Biochemist: How does a small protein grip an exposed strand and loop, where backbone groups need hydrogen bonds and hydrophobic side chains lie among charges? The target is a NUDIX hydrolase from Flavobacteriia, and the binder is a 63-residue minibinder.

Target: MKPFNVRVYALLEHKGKLLVIHEPFQGKLIYKFPGGGLEFGEGTRDCLKREFKEELYLDVVIGPHFYTQDFFVRNAFDPTEQVLLIYYKVTITDKALAKLKVLDADINELLWIKPTDLNAEKFTLDADKVVIELYKKENFES

Starting binder: MQIYIRKIKSEEEFEKLKEKLLKIFPDVKISEEKNESGYFIVFENDEDTIKRITNLDFDELLK

This is the structural model for those sequences.
């Protein structure tokens, strides 16, 4: 049986900007949204809470579901796996954000970007590109 | 106020970057964070200053 790799990512908006990380992928530094792999024994919301605490020492508030990838994606690192990506809106208080620490060795840069300044071409996952365009439409065309 | 964090290689790089960046941005808040995951330079300032910092070529600053 070919396994599924479920990954959960966050659109963490604070003061009109989204949190973006810059990290290595296949020898290149790429932009991505924070998050990670769903582990057995947790829900998708628990996954995001755990990832933010583990990677950034942040206590976040998980908001509504935003997008679930609805097309086939083969895992680029393990072609025997299919990838499923799930995105949530996330918020954070100023008090919690003040505790920010980078605890993930892969993170090269951590930055806040206005949605209008997001460049989909710098994101690797096709689902990230879809999410960027959907988020821009929700915030700037409606 | 906005936070920008960037991984660096060493305390030598931190001191060199801090020295040069304070000449450009005298009021910028610069700190360091070192832990088992790496060495990081941390910036906290207004949005415009952070935008200017993120557009700098750090490799050129370290020469």
């Amino acid at each position: 049986m070919k396994p599924f790799n479920v990954r959960v990512y966050a659109l963490l908006e604070h003061k009109g900007k989204l949190l973006v990380i810059h990290e290595p992928f296949q020898g290149k530094l790429i932009y991505k949204f924070p998050g990670g792999g769903l582990e057995f024994g947790e829900g998708t919301r628990d996954c995001l809470k755990r990832e933010f605490k583990e990677e950034l020492y942040l206590d976040v508030v998980i908001g509504p579901h935003f997008y679930t990838q609805d097309f086939f994606v083969r895992n680029a690192f393990d072609p025997t796996e299919q990838v499923l990506l799930i995105y949530y809106k996330v918020t954070i208080t100023d008090k919690a954000l003040a505790k920010l620490k980078v605890l993930d060795a892969d993170i090269n840069e951590l930055l806040w970007i206005k949605p209008t300044d997001l460049n989909a071409e710098k994101f690797t996952l096709d689902a990230d590109k879809v999410v960027i365009e959907l988020y821009k439409k929700e915030n700037f065309e409606s | 106020m906005q936070i920008y964090i960037r991984k660096i290689k060493s305390e030598e790089e931190f001191e060199k970057l801090k020295e040069k960046l304070l000449k450009i941005f005298p009021d910028v808040k610069i700190s360091e964070e070192k832990n088992e995951s790496g060495y990081f330079i941390v910036f906290e300032n207004d949005e415009d200053t952070i935008k200017r910092i993120t557009n700098l070529d750090f490799d050129e600053l370290l020469k």

Structural biologist: In the starting model, the binder's first strand pairs with the target's backbone at N108 and L110. All the structures are predicted, and the binding outcomes are computed from their interfaces rather than measured.

Biochemist: Is predicted binding up, down or flat after the binder substitutions K7->V and N35->L?

Structural biologist: Far down. Binder K7, in the first strand, hydrogen-bonds to the backbone of target A105 and N108, while N35, in the second, bonds to that of target V102. Neither new side chain can hydrogen-bond, which may matter, but no reliable pose emerges to show it.

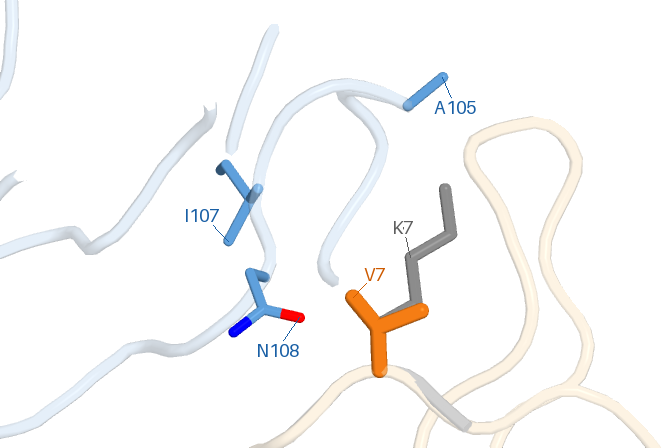
K7->V overlaid on the earlier pose near target A105, I107 and N108, with the old side chain gray, the new one orange and target residues blue. In every panel, a dashed line is a polar contact in that particular model; only those that persist from model to model count as bonds in the text.

Biochemist: Does S37->A raise, lower or preserve predicted binding?

Structural biologist: It raises it. This binder loop residue gives up a hydrogen bond to target L103's backbone but still nestles against L103, D104 and A105. Perhaps a methyl group is cheaper to shield from water than a hydroxyl. This becomes the best design so far.

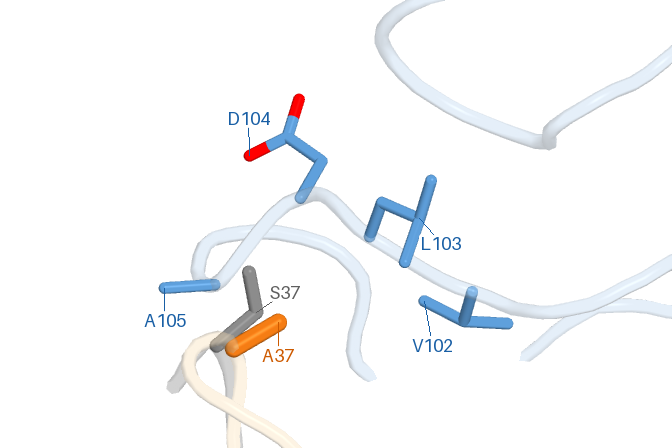
S37->A beside target V102, L103, D104 and A105.

Biochemist: Building on that, what is the computed outcome of I5->Y with K51->Y?

Structural biologist: A large reduction. Binder Y5 keeps the strand pairing and adds a bond to target L100's backbone. In the second helix, Y51 trades a salt bridge to target D117 for a hydrogen bond and new packing. Binder Q2, however, loses its bonds to target K17 and W112, so the rings may fit at their neighbors' expense.

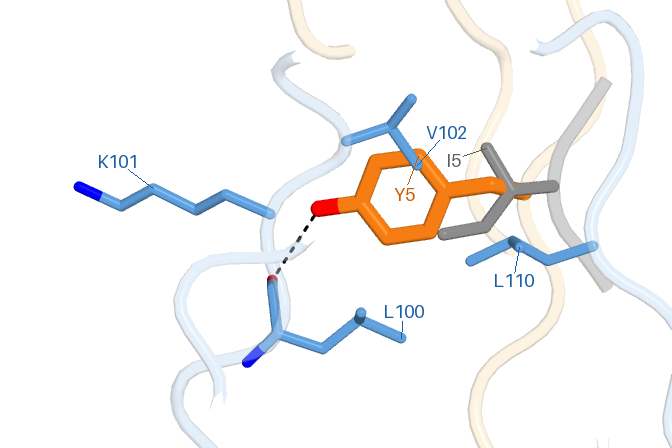
I5->Y among target L100, K101, V102 and L110.

Biochemist: After E33->N and E47->K, how well is it expected to bind?

Structural biologist: Probably far less well. Binder E47, in the second helix, forms salt bridges with target K17 and K114, whereas lysine only grazes K17. Position 33, in the second strand, goes from no lasting contact to marginal ones. Charge repulsion is the likelier cause, though it isn't isolated.

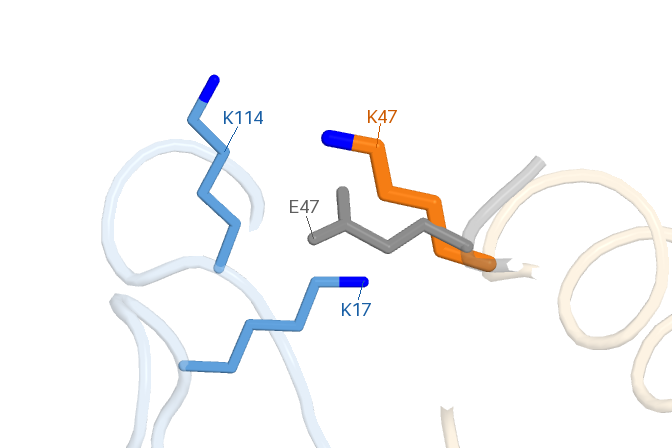
E47->K near target K17 and K114.

Biochemist: Does the design with Q2->E and Y4->E lose predicted affinity?

Structural biologist: Yes, heavily, and it cannot be placed with confidence. In the binder's first strand, Q2 contacts target K17 and W112, while Y4 lies against target L111 and bonds to E109. Replacing that ring with an acid plausibly costs packing and repels E109.

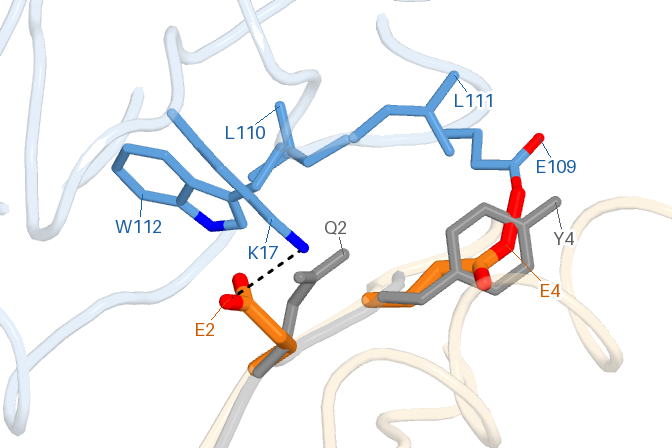
Y4->E and Q2->E with target K17, E109, L111 and W112.

Biochemist: And I5->L alone: up, down or flat?

Structural biologist: Predicted binding is sharply down. Leucine keeps the backbone bond to target L110 and the contact with V102, but loses L100. Isoleucine branches closer to the backbone, which probably suits both the strand and this hydrophobic patch.

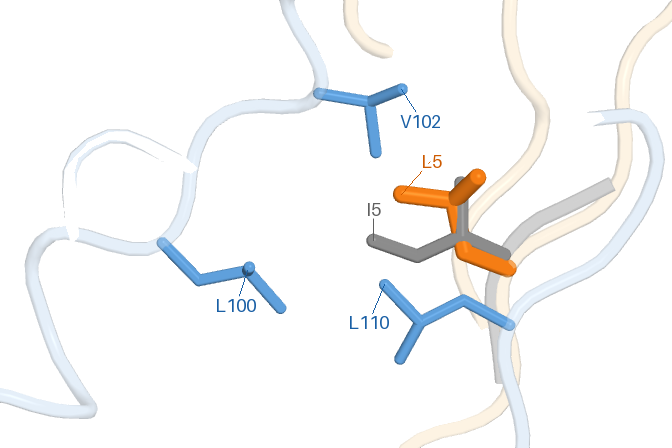
I5->L against target L100, V102 and L110.

Biochemist: Do I3->V and I5->Y raise, lower or preserve modelled binding?

Structural biologist: They lower it greatly. Binder position 3 only brushes the target either way, and Y5 reaches target L100, V102 and L110. Elsewhere, binder Q2 loses its bond to target K17, and A37 its contact with target A105. Again, the ring may unsettle the surrounding fit.

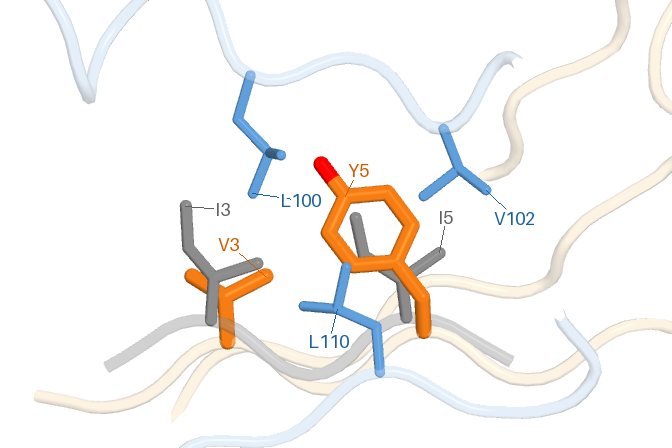
I5->Y and I3->V near target L100, V102 and L110.

Biochemist: What is the predicted outcome of E33->Q with F40->W?

Structural biologist: An improvement. Binder E33 has no lasting contact, but glutamine rests against target K101 and V102 and bonds to V102's backbone. In the third strand, W40 keeps phenylalanine's contact with V102, and its ring NH bonds to target I107's backbone. Either could be responsible, and both join A37 in the best design so far.

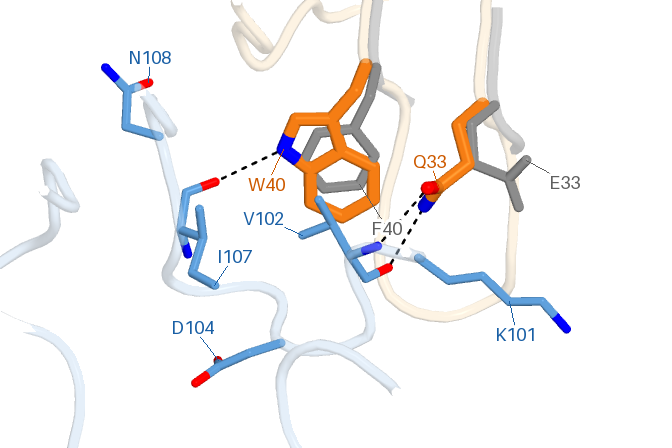
F40->W and E33->Q with target K101, V102 and I107.

Biochemist: How well should it bind after Q2->H, Y4->I, R6->N and K7->R?

Structural biologist: Much less well, by prediction, with no trustworthy pose. These first-strand substitutions remove the side chains that hydrogen-bond and form a salt bridge with target E109, and alter those meeting target W112 and A105. Their effects can't be separated.

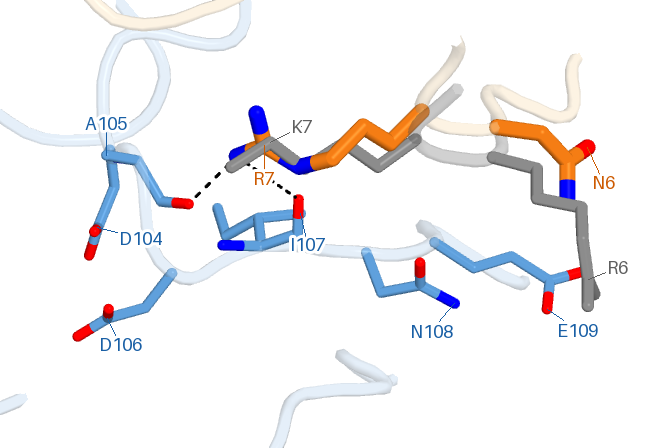
K7->R and R6->N beside target A105, N108 and E109.

Biochemist: Is computed affinity lost with R6->K, K7->E, Q33->S and E47->Q?

Structural biologist: Yes, a great deal, and the binder shifts. Its positions 6 and 47 lose their salt bridges, E7 lacks lysine's bond to target A105, and S33 falls away from target K101 and V102. The backbone bond to target N108 survives, suggesting that strand pairing needs side-chain support.

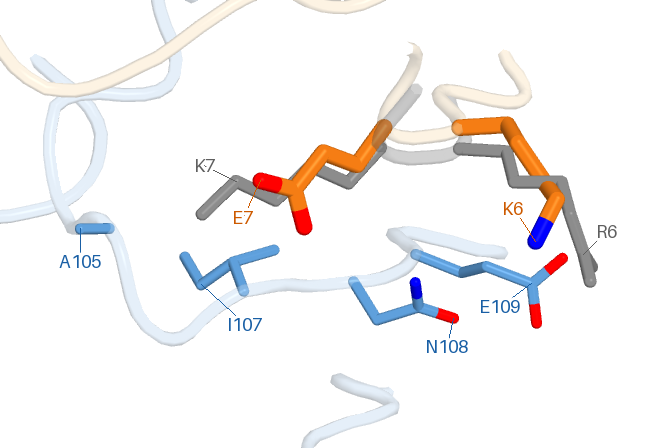
K7->E and R6->K near target A105, N108 and E109.

Biochemist: Up, down or flat for R6->K, N35->T, W40->Y and N55->K?

Structural biologist: Down, in the prediction. Binder K6 keeps the salt bridge to target E109, T35 and Y40 keep the bonds to the target's backbone, and position 55, in the second helix, stays off the interface. Binder Q33 exchanges packing with target V102 for a bond to L100's backbone, but the contacts don't clearly explain the drop.

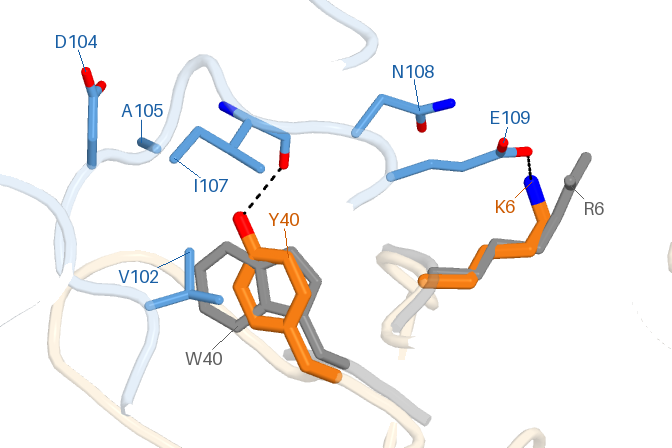
W40->Y and R6->K with target V102, I107 and E109.

Biochemist: Do M1->E, Q2->N, E36->Y and E47->D raise, lower or preserve predicted binding?

Structural biologist: They raise it. In the binder's loop, Y36 lies against target L103, where glutamate has no lasting contact. Binder D47 keeps the salt bridges and now also packs against target K114. N2 keeps the bond to target W112's backbone, E1 just grazes target K17, and I5 gains packing with target L110. Credit can't be divided, and all four enter the best design so far.

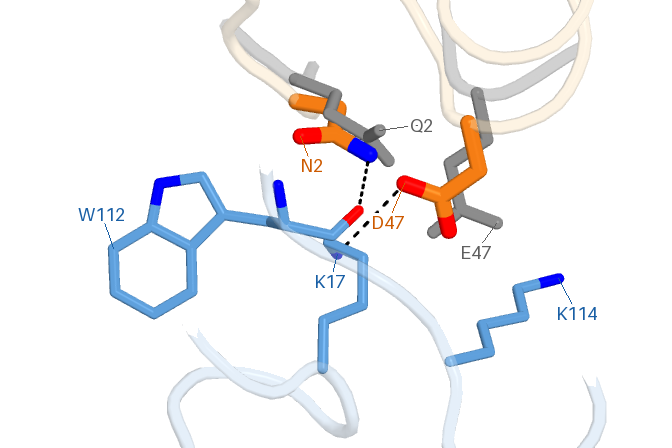
E47->D and Q2->N beside target K17, W112 and K114.

Biochemist: What comes of Y36->F?

Structural biologist: No meaningful shift in predicted binding. Either ring covers target L103, so the hydroxyl appears dispensable. The binder keeps Y36.

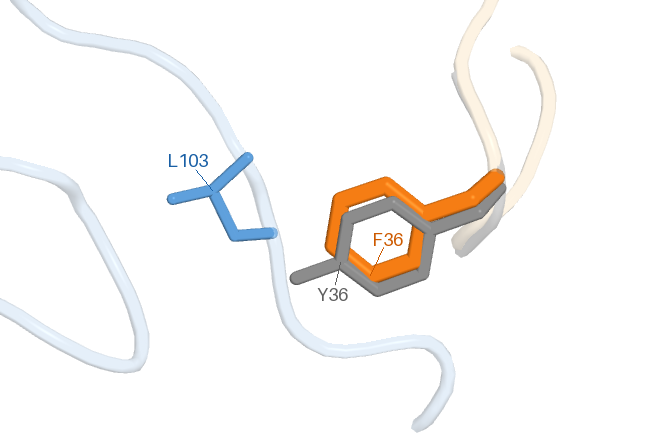
Y36->F next to target L103.

Biochemist: How well is it expected to bind after K29->E?

Structural biologist: Probably about as well as before. This second-strand position has no lasting target contact with either charge, which likely explains the tolerance. K29 stays.

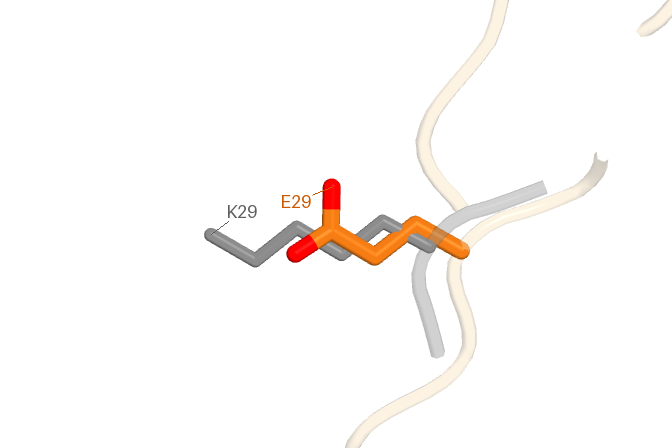
K29->E, with no target residue close enough to draw.

Biochemist: Do E1->M, Q33->S, W40->F and D47->E cost predicted affinity?

Structural biologist: Yes, a lot. Binder S33 loses glutamine's hold on target V102, F40 cannot bond to target I107, and N2 loses its bond to target W112. E47 keeps the salt bridges, and position 1 stays marginal. The lost bonds to the target's backbone may together account for it.

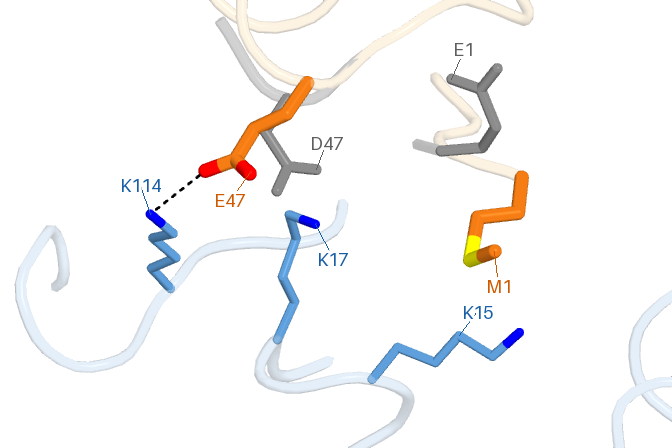
D47->E and E1->M near target K15, K17 and K114.

Biochemist: Is modelled binding up, down or flat with Y4->W, I5->F, W40->I and K51->R?

Structural biologist: Far down. Binder W4 and F5 keep their predecessors' partners, but I40 loses the bond to target I107, R51 lacks the salt bridge to target D117, and R6 loses its bridge to target E109. Larger rings on the pairing strand may contribute.

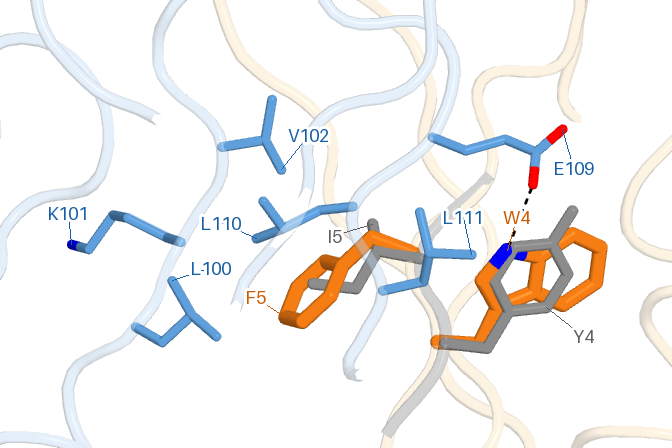
I5->F and Y4->W with target L100, V102, E109 and L111.

Biochemist: Do N2->I, Q33->S, Y36->G and F43->K raise, lower or preserve computed binding?

Structural biologist: They lower it severely, leaving no dependable pose. The side chains meeting target W112, V102 and L103 are all replaced. Binder F43, in the third strand, has no lasting target contact, so lysine there might instead disturb the binder's own fold.

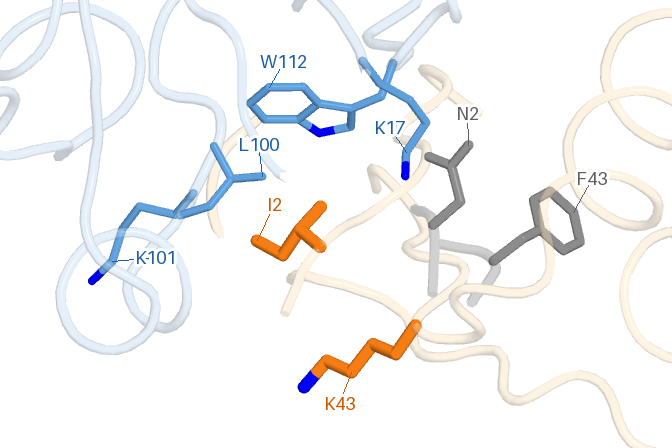
N2->I and F43->K overlaid on the earlier pose, with target K17, L100, K101 and W112.

Biochemist: What is the predicted outcome of Y4->T, I5->N, Q33->A and Y36->N?

Structural biologist: A large reduction, and the binder's placement is uncertain. Smaller or more polar side chains replace those covering target L100, V102, L103, L110 and L111, probably leaving too little hydrophobic contact.

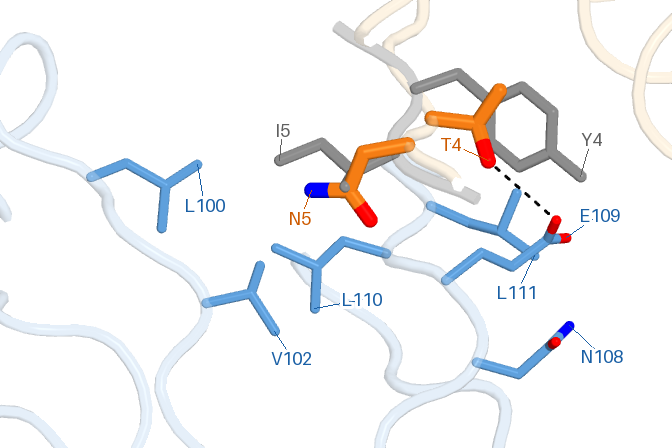
I5->N and Y4->T near target L100, V102, L110 and L111.

Biochemist: After K29->T and W40->F, how well is it expected to bind?

Structural biologist: Probably about as well. Binder position 29 remains off the interface. F40 still meets target V102 but loses the bond to I107, while binder I3 gains packing with target L100. That bond therefore seems optional, which hints that Q33 matters more in the earlier gain. Neither substitution is kept.

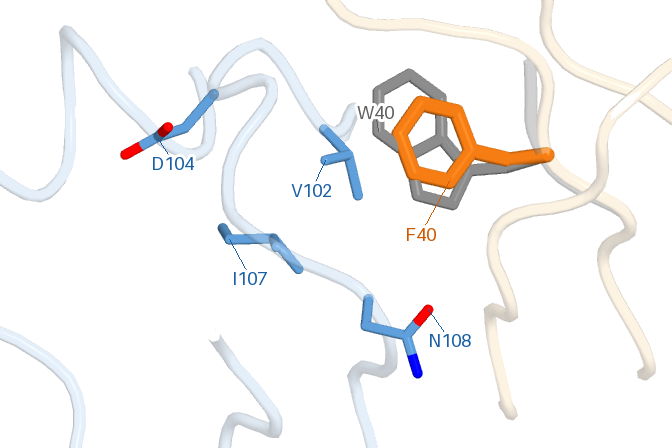
W40->F beside target V102, D104, I107 and N108.

Biochemist: Which design is best overall?

Structural biologist: The one carrying M1->E, Q2->N, E33->Q, E36->Y, S37->A, F40->W and E47->D. It is predicted to bind far better than the start, with a confidently modelled interface.

Final binder: ENIYIRKIKSEEEFEKLKEKLLKIFPDVKISEQKNYAGYWIVFENDDDTIKRITNLDFDELLK

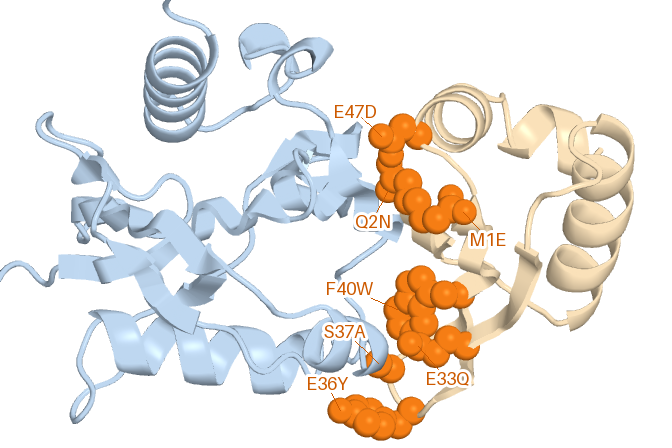
The final complex, with the target pale blue, the binder pale orange and side chains that differ from the start as orange spheres.

Biochemist: So what does this target want from a binder?

Structural biologist: The predictions favor a strand that pairs with target N108 and L110, with isoleucine at binder position 5 fitting against target L100, V102 and L110. Around it, binder Y4 and R6 engage target E109, while K7 and an amide at position 2 bond to the target's backbone.

Along the target's loop, they favor hydrogen-bonding side chains at binder positions 33 and 35, particularly glutamine at 33, with alanine at 37 and aromatic rings at 36 and 40. An acid at binder position 47 complements target K17 and K114, and lysine at 51 complements target D117.

They argue against replacing binder I5, even with leucine, against placing like charges opposite target E109 or those lysines, and against shortening binder Q33. Only the lessons at interface positions 5, 36 and 37 draw on single substitutions; the others are inferred from grouped changes and modelled contacts.